Mutating a nanobody against a DUF4174 domain-containing protein

The target is a bacterial DUF4174 domain-containing protein: MLSKGLISTIMAMTIFPIKDLNYLGQLKWKNRVLIIINNDNINIDKTIAKYESDFLDRDFILIQIKNNKAYVNNELMPDSFTRSVIKKIKKNNSGDNVILIGKDGKVKKSYKSIMEIDKIFLDVDKMPMRKKELKNLIK

The starting binder is a nanobody, numbered sequentially along its chain: QVQLVESGGGLVQAEGSLRLSCLVSGDILYVHSIGWYRQAPGKQREFVARILASRRIEYADSVRGRFTISKDNSKKTLYLQMGSLQPEDTAVYYCRLKGRETYWGQGTQVTVSS

The predicted pose of the binder on its target:
Amino acid sequence: MLSKGLISTIMAMTIFPIKDLNYLGQLKWKNRVLIIINNDNINIDKTIAKYESDFLDRDFILIQIKNNKAYVNNELMPDSFTRSVIKKIKKNNSGDNVILIGKDGKVKKSYKSIMEIDKIFLDVDKMPMRKKELKNLIK
Amino acid sequence: QVQLVESGGGLVQAEGSLRLSCLVSGDILYVHSIGWYRQAPGKQREFVARILASRRIEYADSVRGRFTISKDNSKKTLYLQMGSLQPEDTAVYYCRLKGRETYWGQGTQVTVSS
């Protein structure tokens, strides 16, 4: 869902501009990461757009792997970034297509499909770092 | 139950400034974000600014550099400092809190005269 304004353009915060992303590790302690392995070239744009606000609330950056290349906000990322993401995927050693990485840079869970997005959000909201974030905003 | 009450709207000349307030009350346990949205006549409600649980602040491109969102937790109040106001900023401004459920205030009218 693209429109003028912040919501229609970027899933990531402006703290770290996409153009400066050369390695997955640069997101540590800044963003949660969802790696989506899309070997079948399924169009997931509508699903991502439906939940854009929810991804932004949790500081998510979404990375799609298509044809062994990494994409963020549908933009092709540098080869160095792609290699770092693929290395993380191989270390996970699961057959799942969706990998959740916490702000500490560690794999937290994996899922068969992005269609499990509601479960992904529930799992994130139960994590200690997220609970601490949620308690501190107004109190 | 969470309640949001906006105030500070009014009539202001172009290039003027205005500060909106949103008083938050009720049982506030877990909050994903709190922010401001606006709706001009005949248009859809649009995002203006918000503070995320992670403390990250986001602005719509149309207001970046002119508006500043802030909060005072001791007063349980969210603010929107609006500067360099233009007639196209004319709208009803709404406070929004996204927790387990989403809450909206009643809105406050801002009118910028040319």
């Amino acid at each position: 869902m693209l429109s003028k304004g912040l919501i229609s353009t970027i899933m990531a915060m402006t703290i770290f501009p996409i153009k400066d992303l050369n390695y997955l590790g640069q997101l540590k302690w800044k963003n949660r990461v969802l790696i989506i392995i899309n070997n079948d070239n399924i169009n997931i744009d509508k699903t991502i757009a439906k939940y854009e606000s929810d991804f932004l609330d949790r500081d998510f950056i979404l990375i799609q792997i298509k044809n062994n290349k990494a994409y963020v906000n549908n933009e092709l990322m540098p080869d160095s970034f792609t290699r770092s993401v693929i290395k993380k995927i191989k270390k996970n050693n699961s057959g799942d297509n969706v990998i959740l990485i916490g702000k500490d840079g560690k794999v937290k869970k994996s899922y068969k499909s992005i269609m499990e997005i509601d479960k992904i959000f529930l799992d994130v909201d139960k994590m200690p770092m997220r609970k601490k974030e949620l308690k501190n905003l107004i109190k | 139950q969470v309640q949001l009450v906006e105030s500070g709207g009014g009539l202001v000349q172009a290039e003027g400034s205005l500060r909106l307030s949103c008083l938050v009350s009720g049982d506030i346990l877990y909050v994903h974000s709190i922010g401001w949205y606006r709706q001009a006549p005949g248009k859809q409600r649009e995002f203006v600014a918000r503070i995320l649980a992670s403390r990250r602040i986001e602005y719509a491109d149309s207001v970046r550099g002119r508006f500043t969102i802030s909060k005072d937790n001791s007063k349980k109040t969210l603010y929107l400092q609006m500067g360099s106001l233009q007639p196209e900023d004319t709208a009803v401004y709404y406070c929004r809190l996204k927790g387990r459920e989403t809450y909206w205030g009643q809105g406050t009218q801002v009118t910028v005269s040319s």

All structures and effects described here are computed, and none is confirmed by experiment.

Problem. What is the predicted net effect on binding when the starting nanobody receives Y30->N in CDR1?

Solution. A net gain is predicted. The tyrosine rests against target L134 and K135, whereas asparagine only grazes L134. Binder N73 gains contact with target K139, while binder V31 loses its backbone hydrogen bond to L134 and its packing on I138. These contacts do not readily explain the gain. This design becomes the parent, meaning the best so far, on which further mutations are made.

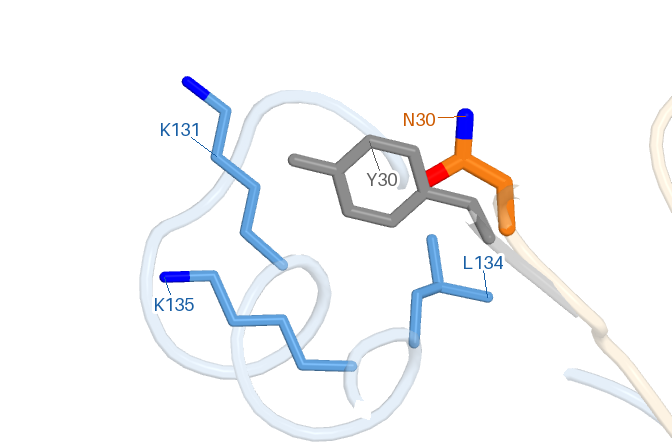
Y30->N near target K131, L134 and K135, with the old side chain gray, the new one orange and target residues blue. These views use one predicted model apiece and draw its polar contacts as dashes; a bond that most other predictions lack is treated as absent in the text.

Problem. What consequence does R56->Y in CDR2 have for predicted binding?

Solution. Predicted binding becomes much weaker, so the parent stays. The arginine forms a salt bridge with target D59 and a hydrogen bond to the backbone of target K30. The variant has no reliable modelled pose. Tyrosine probably cannot replace a flexible, positively charged hydrogen-bond donor here.

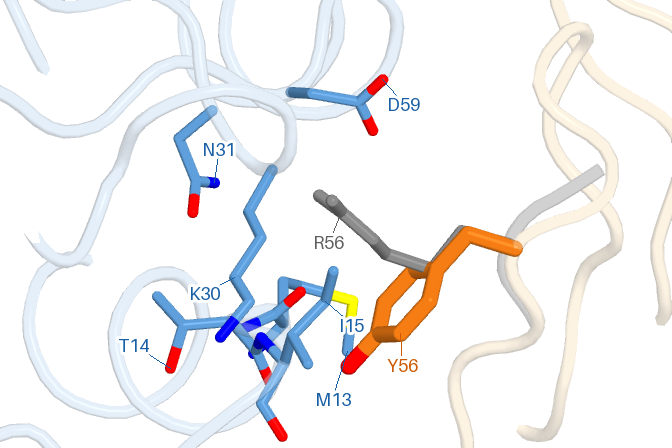
R56->Y laid onto the parent's pose, near target M13, K30, N31 and D59.

Problem. Does S33->K in CDR1 lose or gain predicted affinity relative to the parent?

Solution. It loses a great deal of predicted affinity and is dropped. The serine lightly touches target D57 and L137, and with lysine the binder cannot be placed with confidence. A positive charge might seem suited to D57, but the long side chain may not fit.

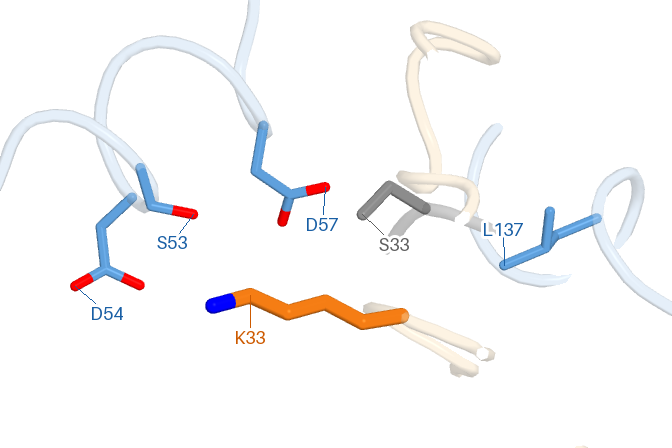
S33->K near target S53, D54, D57 and L137.

Problem. Would the S54->R variant, in CDR2, be expected to bind less well than the parent?

Solution. Yes, far less well in the prediction, and it is set aside. The serine hydrogen-bonds to target D59 and lies against E133. Arginine yields no dependable pose despite these acidic neighbors, suggesting that fit matters more here than complementary charge.

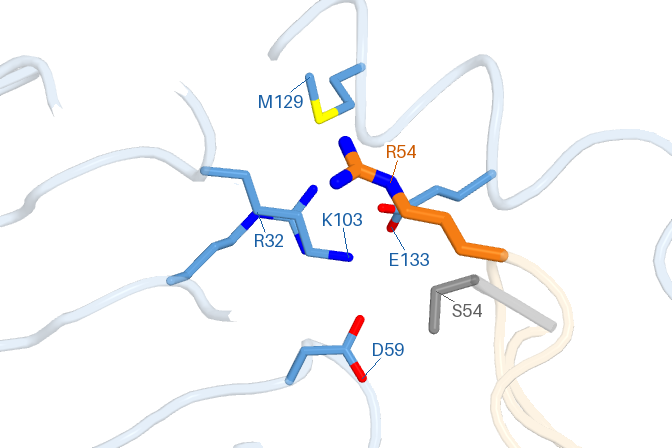
S54->R laid onto the parent's pose, near target D59, K103 and E133.

Problem. Will the target be bound less tightly in the model after R96->H in CDR3?

Solution. No, about equally tightly in the model, and the parent is retained. Neither residue makes a lasting contact with the target, which may explain the tolerance. Binder R56 loses its hydrogen bond to the target K30 backbone, with no evident cost.

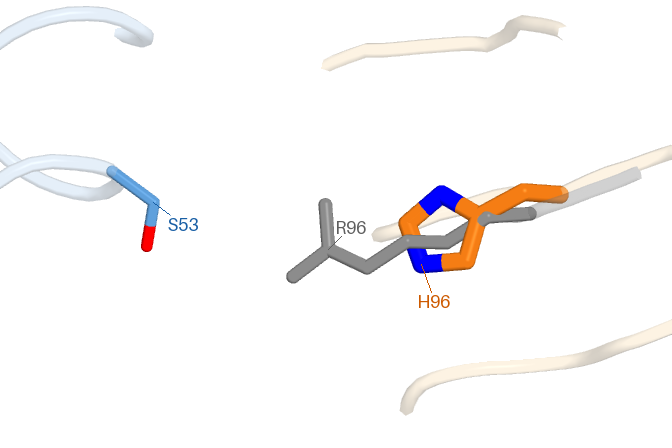
R96->H near target S53.

Problem. What is the net effect on predicted binding of H32->P in CDR1?

Solution. A large net loss is predicted, so histidine stays. It sits against target D57 and L134 and hydrogen-bonds to R130, while the proline variant has no trustworthy pose. Proline cannot supply that side-chain bond and also restricts the backbone, and either could be responsible.

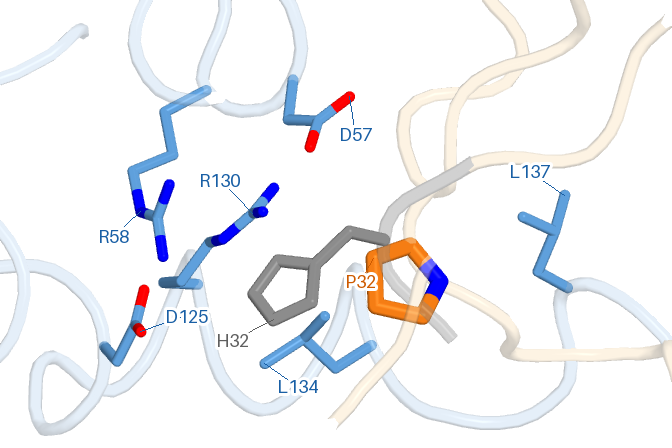
H32->P laid onto the parent's pose, near target D57, R130 and L134.

Problem. What consequence is R56->H expected to have for binding?

Solution. Binding is expected to become much weaker, and the mutation is discarded. No reliable pose emerges. Histidine can donate hydrogen bonds, but it is shorter than arginine and mostly neutral, so it probably serves target D59 and the K30 backbone poorly.

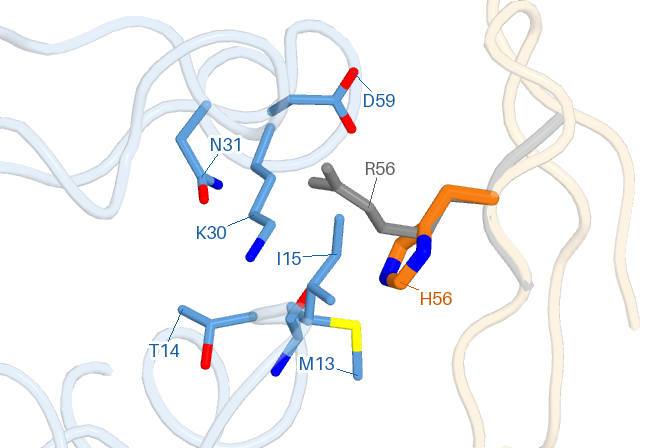
R56->H laid onto the parent's pose, near target K30, N31 and D59.

Problem. Does the CDR2 pair A53->H and R56->W lose or gain predicted affinity?

Solution. It loses heavily in the prediction, and neither mutation is kept. In the parent, the small alanine nestles against target E133 and L134, and the arginine engages D59 and K30. The variant's placement is uncertain. Histidine may crowd its site, but losing the arginine could suffice, so A53->H cannot be judged separately.

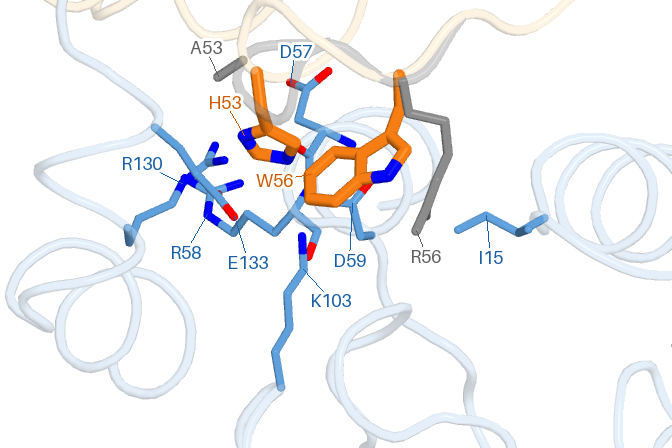
A53->H and R56->W laid onto the parent's pose, near target D57, D59, R130 and E133.

Problem. Would a design with E58->L in CDR2 and R100->T in CDR3 be predicted to bind less well than the parent?

Solution. No, it is predicted to bind far better, and it becomes the parent. The glutamate brushes target A12, whereas leucine brushes M13 and L56. Position 100 has no persistent target contact with either residue. Binder R50 gains a salt bridge to target D57 as binder K98 loses its own, binder L52 now packs against D57, and binder N73 leaves target K139. Leucine plausibly suits its hydrophobic neighbors better than a charged residue does, but neither mutation is tested alone, so the credit belongs to the pair.

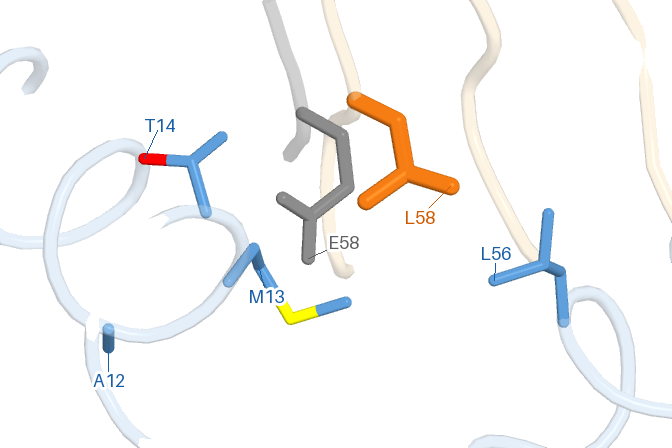
E58->L near target A12, M13, T14 and L56.

Problem. Will modelled binding be less tight after R56->Y and I57->V in CDR2?

Solution. Yes, modelled binding is much less tight, and the parent stands. The arginine lies against target M13 while engaging K30 and D59, and the isoleucine has no regular target contact. The variant cannot be positioned reliably. R56->Y alone gave a similar result in the earlier parent, so it is the likelier cause.

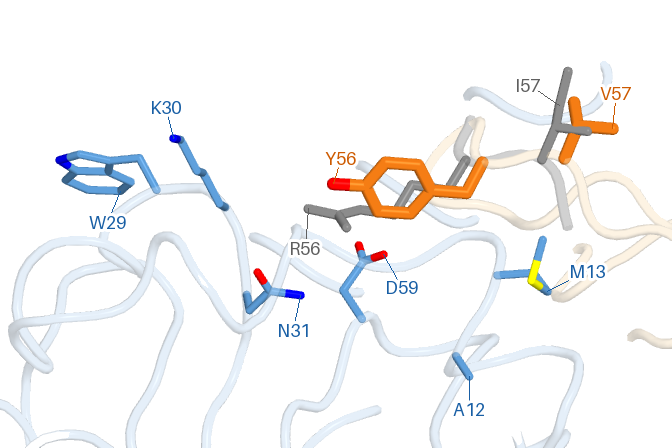
R56->Y and I57->V near target M13, K30, N31 and D59.

Problem. What net effect on binding is predicted for I34->V in CDR1?

Solution. A large net loss is predicted, and isoleucine is retained. It makes only glancing contact with target L137 and I138, whereas valine packs against both, and binder N73 gains a hydrogen bond to the target N136 backbone. The contacts therefore do not explain the loss. One possibility is that isoleucine supports the loop's shape from within.

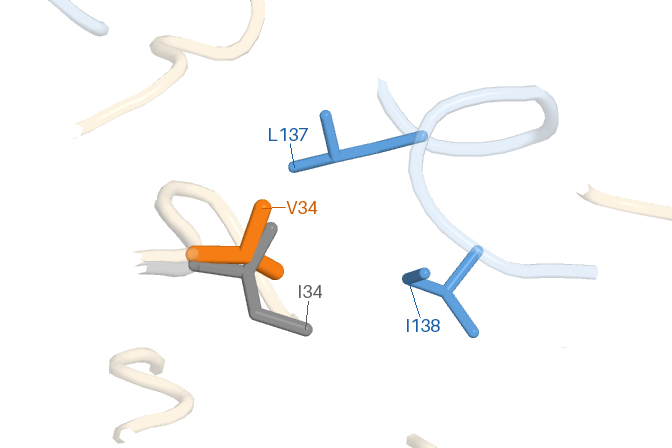
I34->V near target L137 and I138, with the parent laid onto the new pose.

Problem. What consequence does L29->D in CDR1 have for computed binding?

Solution. Computed binding becomes stronger, and this design is the new parent. Neither leucine nor aspartate stays in contact with the target, but binder R50 gains a hydrogen bond to target S53. The benefit is presumably indirect, perhaps through loop shape or overall charge.

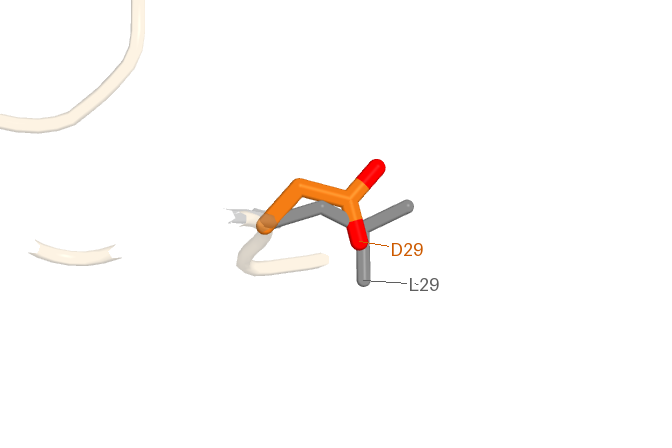
L29->D, with no target residue close enough to be drawn.

Problem. Does R56->L lose or gain affinity in the prediction?

Solution. It loses much of its predicted affinity and is not carried forward. In this parent the arginine hydrogen-bonds to the target K30 backbone, whereas leucine merely skims target D59. Binder I34 gains packing on target L137. Like the ring-shaped replacements, leucine lacks arginine's long, charged tip, which seems to suit this polar patch, although the R96->H result suggests the K30 bond is not the whole explanation.

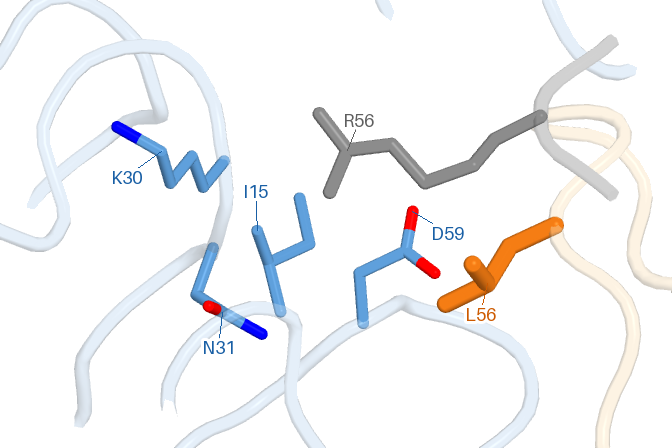
R56->L near target I15, K30, N31 and D59.

Problem. Would S54->L be expected to bind less well than the parent?

Solution. Yes, it is expected to bind far less well, so serine stays. Leucine cannot make serine's hydrogen bond to target D59, and no credible pose is found. Together with S54->R, this suggests that the space beside target D59 and E133 suits a small polar residue.

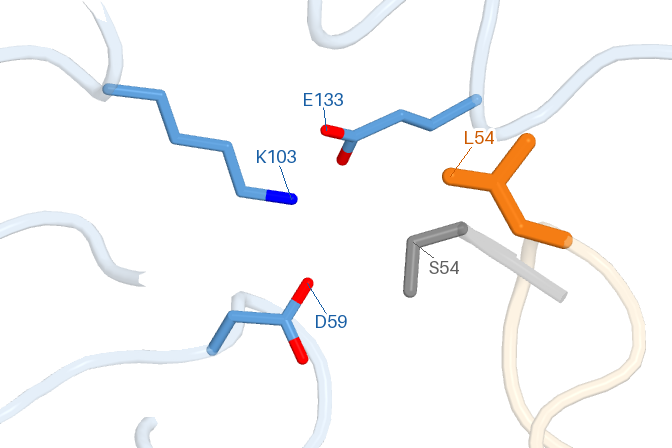
S54->L near target D59, K103 and E133.

Problem. Will the target be bound less tightly, by prediction, after S33->R?

Solution. Yes, much less tightly by prediction, and the parent is unchanged. The serine now hydrogen-bonds to target D57. Arginine packs against D57 and forms a salt bridge with it, and binder I34 gains contact with target L137, but binder R50 loses its bonds to both S53 and D57. The new arginine appears to displace an existing partner. As with lysine, a long cationic side chain seems a poor fit here.

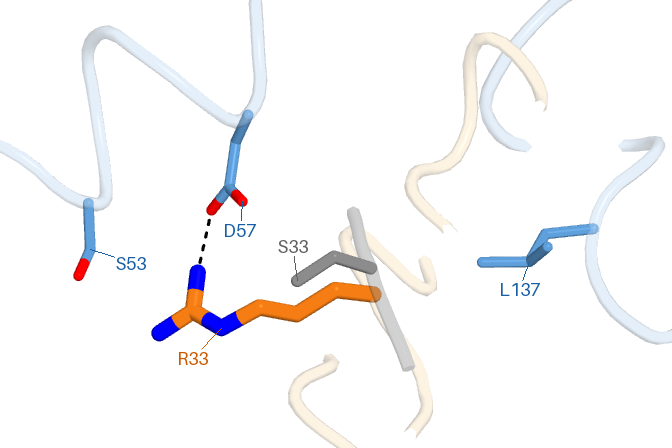
S33->R near target S53, D57 and L137.

The best design overall carries L29->D, Y30->N, E58->L and R100->T. It has a confidently modelled interface and is predicted to bind far better than the starting nanobody.

Its sequence is: QVQLVESGGGLVQAEGSLRLSCLVSGDIDNVHSIGWYRQAPGKQREFVARILASRRILYADSVRGRFTISKDNSKKTLYLQMGSLQPEDTAVYYCRLKGTETYWGQGTQVTVSS

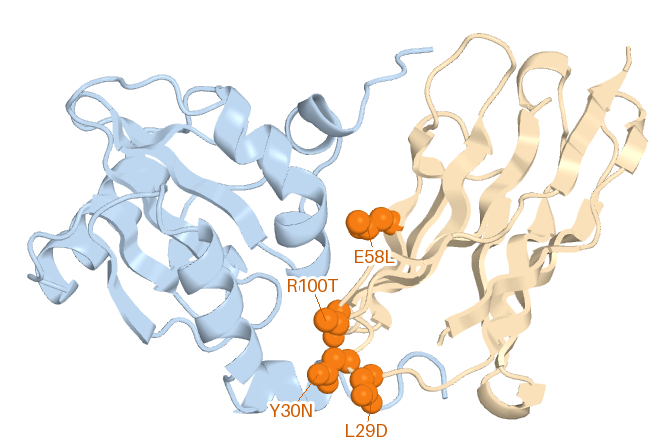
The final complex, with the target pale blue, the binder pale orange and the side chains that differ from the start as orange spheres.

The predictions favor closely fitting polar residues around the target's acidic D57 and D59. That means serine at binder positions 33 and 54, arginine at 56 reaching the target K30 backbone, and histidine at 32 bonding to target R130. Binder R50, never itself mutated, engages target S53 and D57 and appears to need room to do so.

Nonpolar contacts surround these bonds. Binder V31 and A53 cover the target's L134, L137 and I138 patch, L52 and L58 meet target L56, and F47 meets target M13. Binder R55, K71 and N73 hydrogen-bond to the backbone near the target's C-terminus, though their importance is untested. The predictions also favor aspartate at binder position 29, asparagine at 30, and leucine at 58 together with threonine at 100.

They argue against replacing binder R56, putting large side chains at 33 or 54, introducing proline at 32, or trimming I34 to valine. On this target, an added contact or an opposite charge does not by itself improve predicted binding.